# Mutating a minibinder against a Knr4/Smi1-like protein

Our target was a Knr4/Smi1-like domain-containing protein from Bacillales.

Target sequence: MTEWRFAEEPIGETTVKKIEKALDIKFPSDYVTTILNNNGARPKKKIFDFKNTKGAVFNRLHGLTEDSSSFILEVLEDYQDGRMLPGIVPFACDPFGKEICFDYRLNKENPSVVFWDHEIAYEDPDKALSHICDSFTELVNKLYKE

Starting binder: ERDIRRLFDRLEEALERGLSPRGLERLLRYIRRRYNGSDRRYRMLLRFIRELVRLFQRAADPSASDESRERARRIARRRFRNAKDEVLDED

Modelled complex:
């Protein structure tokens, strides 16, 4: 099981609901269970693989509060130029500008987890997304040490 | 280790001054000369600086708005913090 390090102050469900309302989404319950006590945290096991990509890095969860070091609404605001497609919500990032996102486009109640590549998005937003797995828990279970 | 911390400090100063893409490219060449091939910290730093060069080249486009330039600065600072935490975090 992944340990979470450097968590910011615990948050309440009212904070989660505020963000859900602002984004017009419902976060998966497994993610919510984690983020309540691990706002902005970084996993101890941080490496994952998907498709033809090996050694991707889970840097940190975006935080759900304005005082977070990586506030999720501010992160989304930075992508308002159309590079990130509607229905894609970054909940975590790598160290170099890539995002780990929930993909609500096909299932609003059970989003999949996708990788968003900002360099590809600059050229073609439709090609910037790669499937990682089907749930937050599945991603966390794939994490391993360097 | 001490060299990598100094490079992050230099990069932070450059970001505060608004260092041009050319300045970042010079820093990139400097780091490449010191890269030993096996040290993942140098590899990650080189990758990070290349990403910054691209970001600021796009922001330097004459057609770029002030909003686009400010967004690029905000993104660069966030990425700098994330990369520094990743490279220098030794848990």
């Amino acid at each position: 099981m992944t340990e979470w390090r450097f968590a910011e102050e615990p948050i309440g469900e009212t904070t989660v609901k505020k963000i859900e309302k602002a984004l017009d989404i419902k976060f998966p319950s497994d993610y919510v269970t984690t983020i309540l006590n691990n706002n902005g945290a970084r996993p101890k096991k941080k490496i994952f693989d998907f498709k033809n990509t090996k050694g991707a890095v889970f840097n940190r969860l975006h935080g759900l509060t304005e005082d977070s070091s990586s506030f999720i609404l501010e992160v989304l605001e930075d992508y308002q130029d159309g590079r990130m497609l509607p229905g894609i919500v970054p909940f975590a990032c790598d160290p170099f500008g890539k995002e780990i996102c929930f993909d609500y486009r096909l299932n609003k109640e059970n989003p999949s987890v996708v990788f968003w590549d900002h360099e590809i998005a600059y050229e073609d937003p439709d090609k910037a997304l790669s499937h990682i797995c089907d749930s937050f828990t599945e991603l966390v279970n794939k994490l391993y040490k360097e | 280790e001490r060299d990598i911390r100094r490079l992050f400090d230099r990069l932070e100063e450059a970001l505060e001054r608004g260092l041009s893409p050319r300045g970042l490219e010079r820093l990139l060449r400097y780091i490449r000369r010191r890269y030993n091939g096996s040290d993942r910290r140098y590899r990650m730093l080189l990758r990070f600086i290349r990403e910054l060069v691209r970001l600021f080249q796009r922001a330097a486009d004459p057609s770029a708005s002030d909003e686009s330039r400010e967004r690029a600065r905000r993104i660069a600072r966030r990425r700098f913090r994330n990369a520094k935490d990743e490279v220098l975090d030794e848990d």

Every structure and binding outcome here was predicted by computer, not measured.

## D85→Y

We begin on binder helix 4, where D85 formed a salt bridge with target R60 and a backbone hydrogen bond with R42. One would have expected D85→Y to bind more tightly than the starting design, and this mutant became the parent. The tyrosine hydrogen-bonded to target R5 and rested against F6 and R42, its ring probably covering surface that aspartate could not.

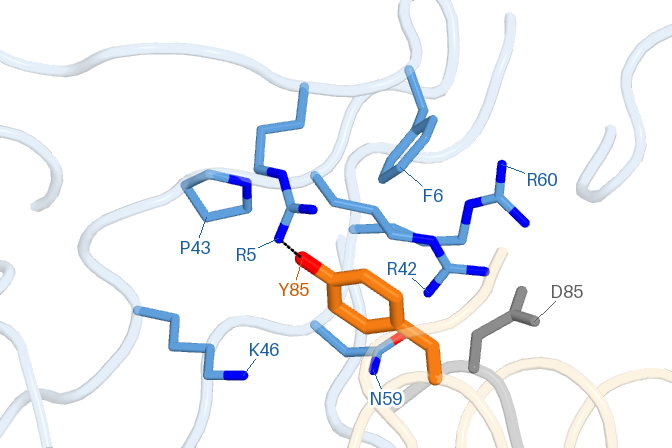
D85→Y, old side chain gray and new orange, with target residues including R5, F6, R42 and R60 in blue. Each close-up shows one of several predicted models, with close polar atoms joined by dashes; some don't hold up in repeat predictions, and the text doesn't count them.

## R81→K

Binder R81 hydrogen-bonded to the backbone of target S69, close to the similarly charged R60. With lysine there, predicted binding was about the same, and the parent stayed. K81 only grazed target R42 and S69, so the lost bond and the relieved repulsion may have cancelled.

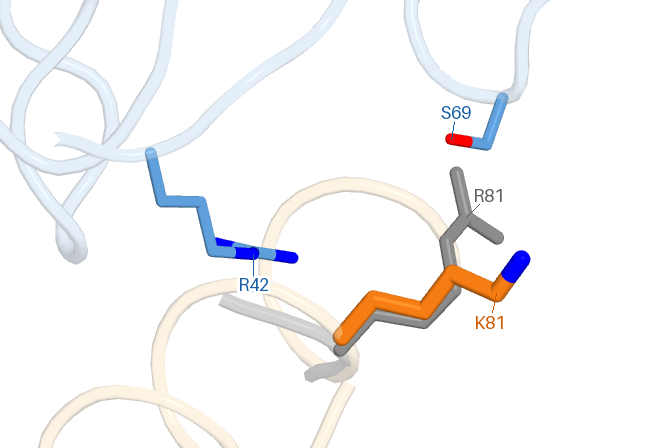
R81→K beside target R42 and S69.

## R58→L and E86→A

Binder R58, on helix 3, leaned on target Y122. On helix 4, E86 paired with target K46, hydrogen-bonded to N59 and touched P95. Assessed computationally, this mutant bound about as strongly as the parent, which was kept. L58 had no steady contact and A86 retained only target P95, but binder Y85 reached target P43 and K46, perhaps compensating.

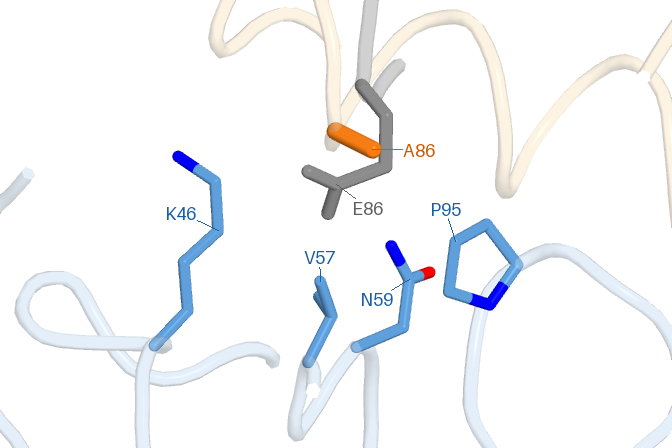
E86→A near target K46, V57, N59 and P95.

## R81→S and E86→W

Here serine replaced the binder arginine beside target S69, and tryptophan the glutamate beside K46 and N59. As a result, predicted affinity fell sharply. S81 lost steady contact, while W86 lay against target P95 and F96. Since other mutants tolerated losing either original side chain, tryptophan's bulk was a plausible but unproven cause.

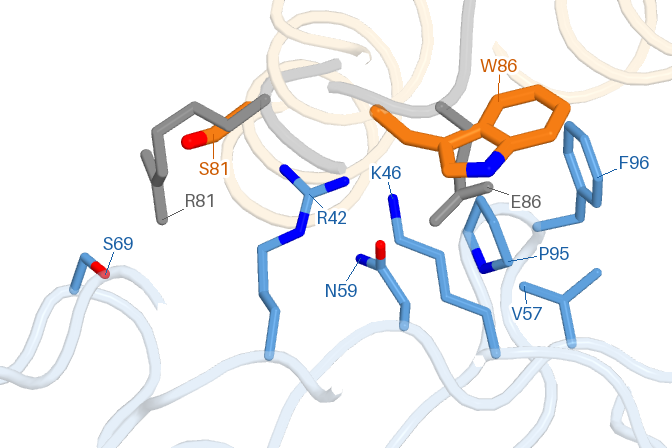
E86→W and R81→S with target K46, N59, S69, P95 and F96.

## L15→I and D91→N

Binder L15, in helix 1, had no lasting target contact; the terminal D91 touched target F6 and paired with R42. One would have expected tighter binding from this mutant, and both mutations were carried forward. N91 kept target F6 and hydrogen-bonded to R42, while I15 stayed off the interface. Binder S68, R74 and I75 gained contacts with target D81, D78 and Y79, respectively. These may have helped, though neither mutation could be credited alone.

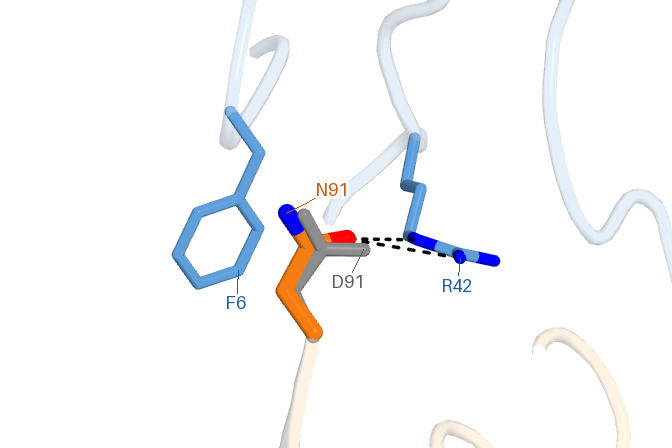
D91→N beside target F6 and R42.

## R81→Q and N82→A

Binder R81 still reached target S69, and its neighbour N82 hydrogen-bonded to target R42 and N59 while touching P95. The predicted change in binding was negligible, so the parent stood. Q81 merely brushed target R42, but A82 preserved the backbone bond to N59 and the packing against N59 and P95. The asparagine's amide therefore seemed dispensable.

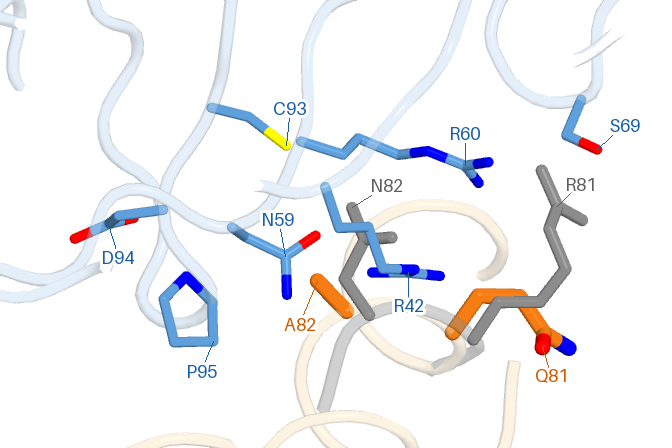
N82→A and R81→Q among target R42, N59, R60, S69 and P95.

## E51→N and N82→K

Binder E51 lay on target F96 near the like-charged E119, and binder N82 nestled against target N59 and P95. In the modelled assessment, this mutant bound far less strongly than the parent. It could not be placed reliably on the target, leaving its contacts unknown. A long, positive lysine may have fitted poorly near target R42 and R60, but E51→N could also have contributed.

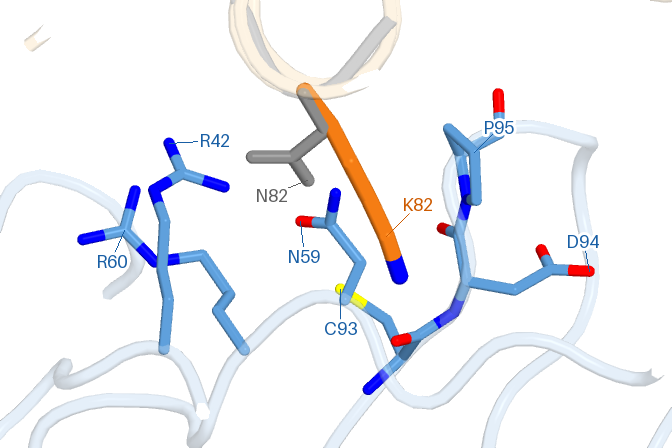
N82→K laid onto the parent's pose, near target R42, N59, R60 and P95.

## F48→M

Now consider binder F48, whose ring met target F96 from helix 3. As a result of F48→M, computed affinity decreased. Methionine scarcely reached F96, suggesting that a flexible hydrophobic chain was a poor substitute for ring against ring.

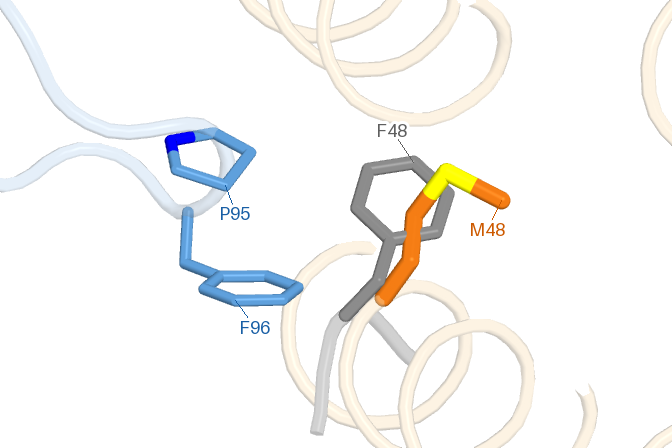
F48→M facing target P95 and F96.

## R71→A

Binder R71, on helix 4, touched target D78, hydrogen-bonded to Q80 and formed a salt bridge with D81. One would have expected the alanine mutant to bind about as tightly, and the parent was retained. A71 kept only target D78, while binder R40 gained a salt bridge to target E146. Perhaps competition from water made the original polar contacts worth little.

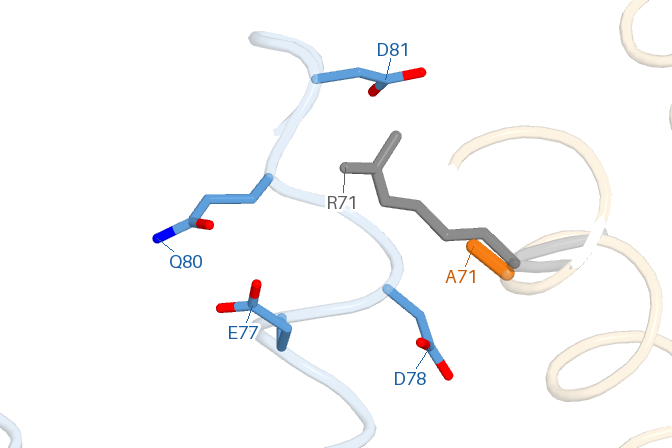
R71→A near target E77, D78, Q80 and D81.

## I75→S and E86→Q

Binder I75 sat against target D78 and Y79, while binder E86 paired with target K46. The predicted change in binding was a large decrease. S75 hardly reached target D78, and Q86 touched V57 and P95 without the former polar bonds. Because an earlier mutant tolerated alanine at 86, lost isoleucine packing seemed the likelier cause, though it was not isolated.

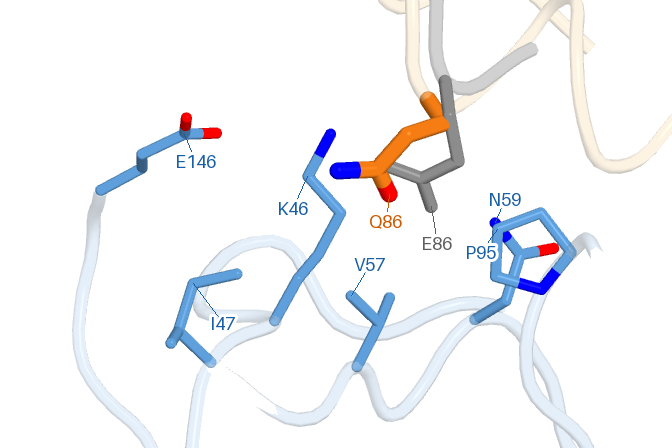
E86→Q with target K46, V57, N59 and P95.

## M44→F and N82→A

Binder M44, on helix 3, touched target F96, and binder N82 contacted target R42, N59 and P95. This mutant was predicted to bind more strongly than the parent, and replaced it. F44 covered both P95 and F96 of the target, while A82 kept its backbone bond and packing. The broader ring plausibly helped, as the earlier mutant containing N82→A was neutral, but M44→F was never tried alone.

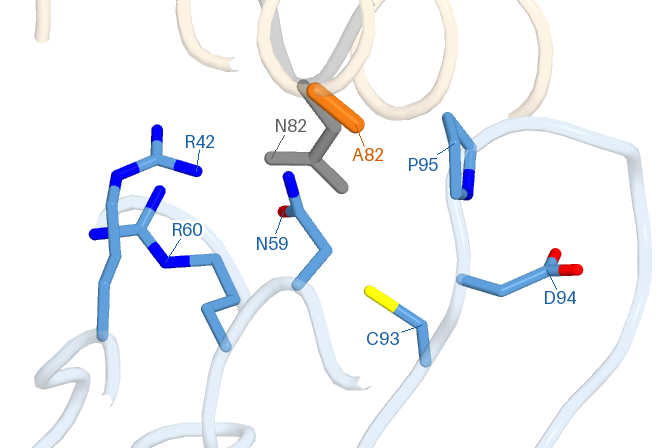
N82→A beside target R42, N59 and P95.

## L55→F

On binder helix 3, L55 only skimmed target H118 and E119. With L55→F, predicted affinity decreased. The ring settled against target H118 and Y122, but binder F48, R54 and S68 lost contacts with target F96, E119 and D81, respectively. The extra bulk may have nudged the binder out of position.

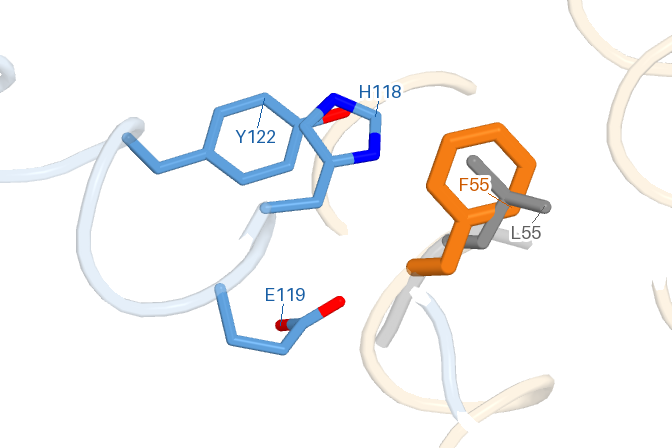
L55→F near target H118, E119 and Y122.

## E1→D

The binder's first residue, E1, made no steady contact with the target. One would have expected E1→D to bind about as tightly as the parent, which stayed. Aspartate made no steady contact either and carried the same charge, probably leaving the interface undisturbed.

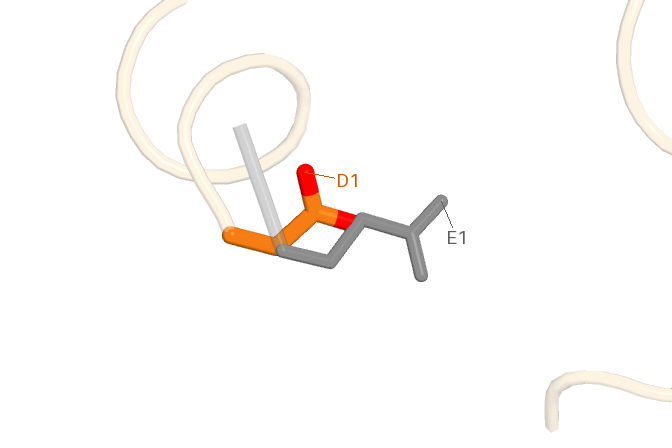
E1→D, with no target residue close enough to draw.

## R47→Q and E90→S

Binder R47 rested on target F96 near the positive K98, while E90, in the binder's tail, had no regular partner. The computed change in binding was a decrease. Q47 still touched target F96 and S90 hydrogen-bonded to K46, but binder Y85 and D89 lost their bonds to target R5. Those losses may have mattered, although we cannot assign them to either mutation.

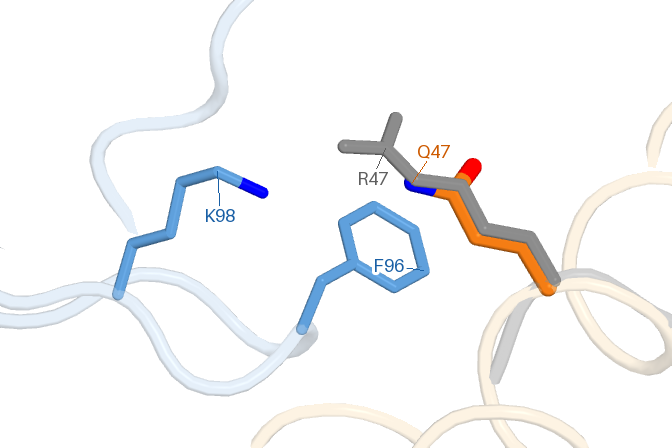
R47→Q beside target F96 and K98.

## E16→D and L55→F

Binder E16 lay off the interface in helix 1, and L55 lightly brushed target H118 and E119. As modelled, this mutant bound far less strongly than the parent. D16 made no steady contact, F55 touched target H118, and binder S68 and R71 let go of target D81. Bulk at 55 again looked unfavorable, but the contacts did not clearly explain the larger drop.

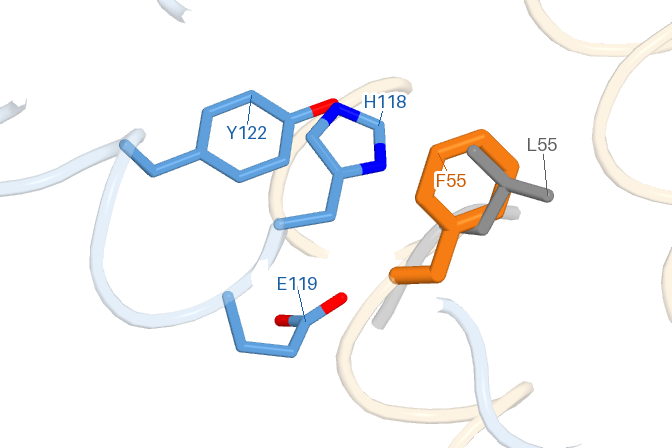
L55→F with target H118, E119 and Y122.

## F48→L

We return to binder F48 and its contact with target F96. As a result of F48→L, predicted affinity dropped steeply. Leucine made no lasting target contact, and binder N91 lost its hydrogen bond to target R42. Together with the methionine mutant, this suggested that the position needed phenylalanine's reach and flat face.

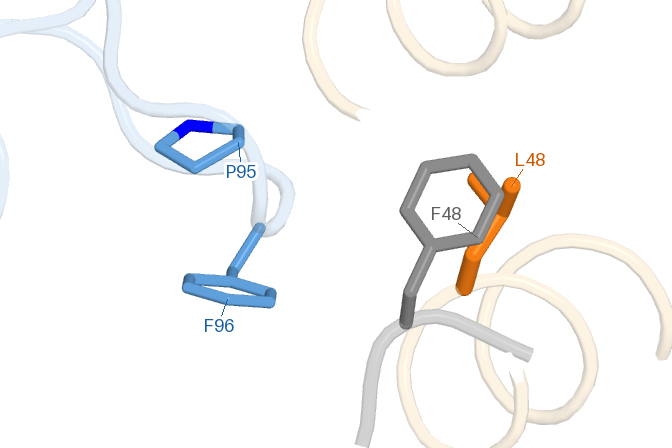
F48→L facing target P95 and F96.

## R79→I

From helix 4, binder R79 touched target G97, hydrogen-bonded to H118 and paired with E119. One would have expected R79→I to bind more weakly than the parent. Isoleucine kept only target G97, and binder F48 slipped off target F96. A short, nonpolar side chain apparently could not replace arginine's length and charge.

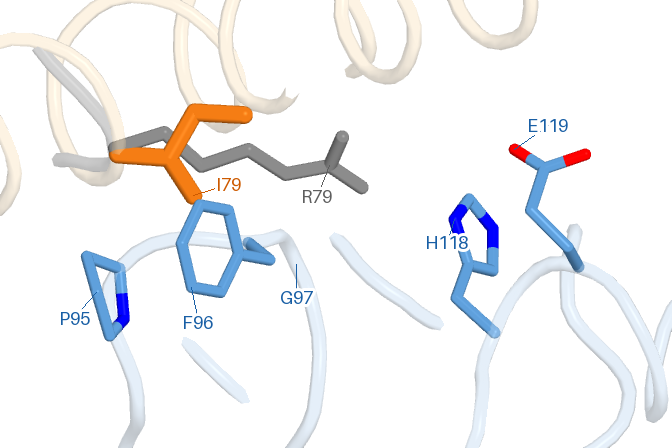
R79→I among target F96, G97, H118 and E119.

## I75→V and A83→P

Both positions lay in binder helix 4, I75 against target D78 and Y79, and A83 just reaching P95. The predicted change in binding was a large decrease. V75 kept target D78 but lost Y79, P83 had no steady contact, and binder A82 lost its backbone bond to target N59. Proline may have distorted the helix, though valine's shorter reach could share the blame.

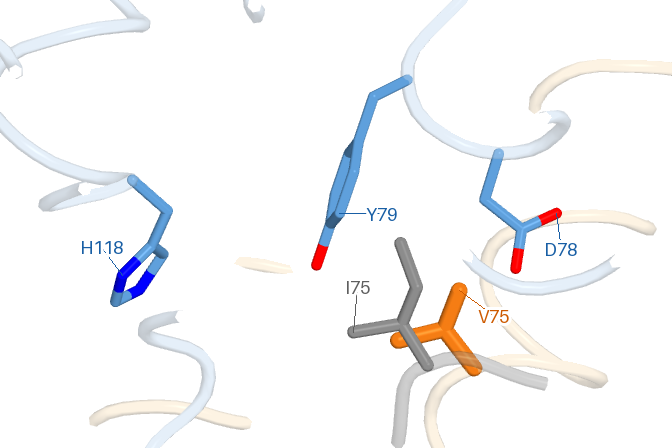
I75→V near target D78, Y79 and H118.

## L15→I, M44→F, N82→A, D85→Y and D91→N together

The best design carried these mutations and was predicted, with a confidently modelled interface, to bind far better than the start.

Final binder: ERDIRRLFDRLEEAIERGLSPRGLERLLRYIRRRYNGSDRRYRFLLRFIRELVRLFQRAADPSASDESRERARRIARRRFRAAKYEVLDEN

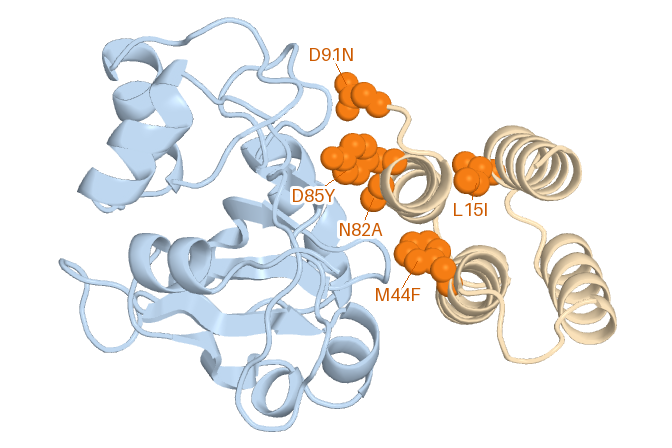
The final complex, target pale blue and binder pale orange, with side chains that differ from the start as orange spheres.

So what did this target want? The predictions favored aromatic rings at binder positions 44 and 48, against the target's P95–F96 loop, and tyrosine at 85, against target R5, F6 and R42. They favored arginine at binder 79 for reaching target H118 and E119. Less certainly, because the mutations came in pairs, they supported isoleucine at binder 75, a compact residue at 82, arginine at 47, and a polar tail ending in N91 that held target R5 and R42.

Binder positions 58, 71 and 81 appeared more forgiving, and 86 accepted alanine. The predictions argued against nonaromatic replacements at 48 and phenylalanine at 55 and, with the same caution about pairs, against lysine at 82, proline at 83 and tryptophan at 86.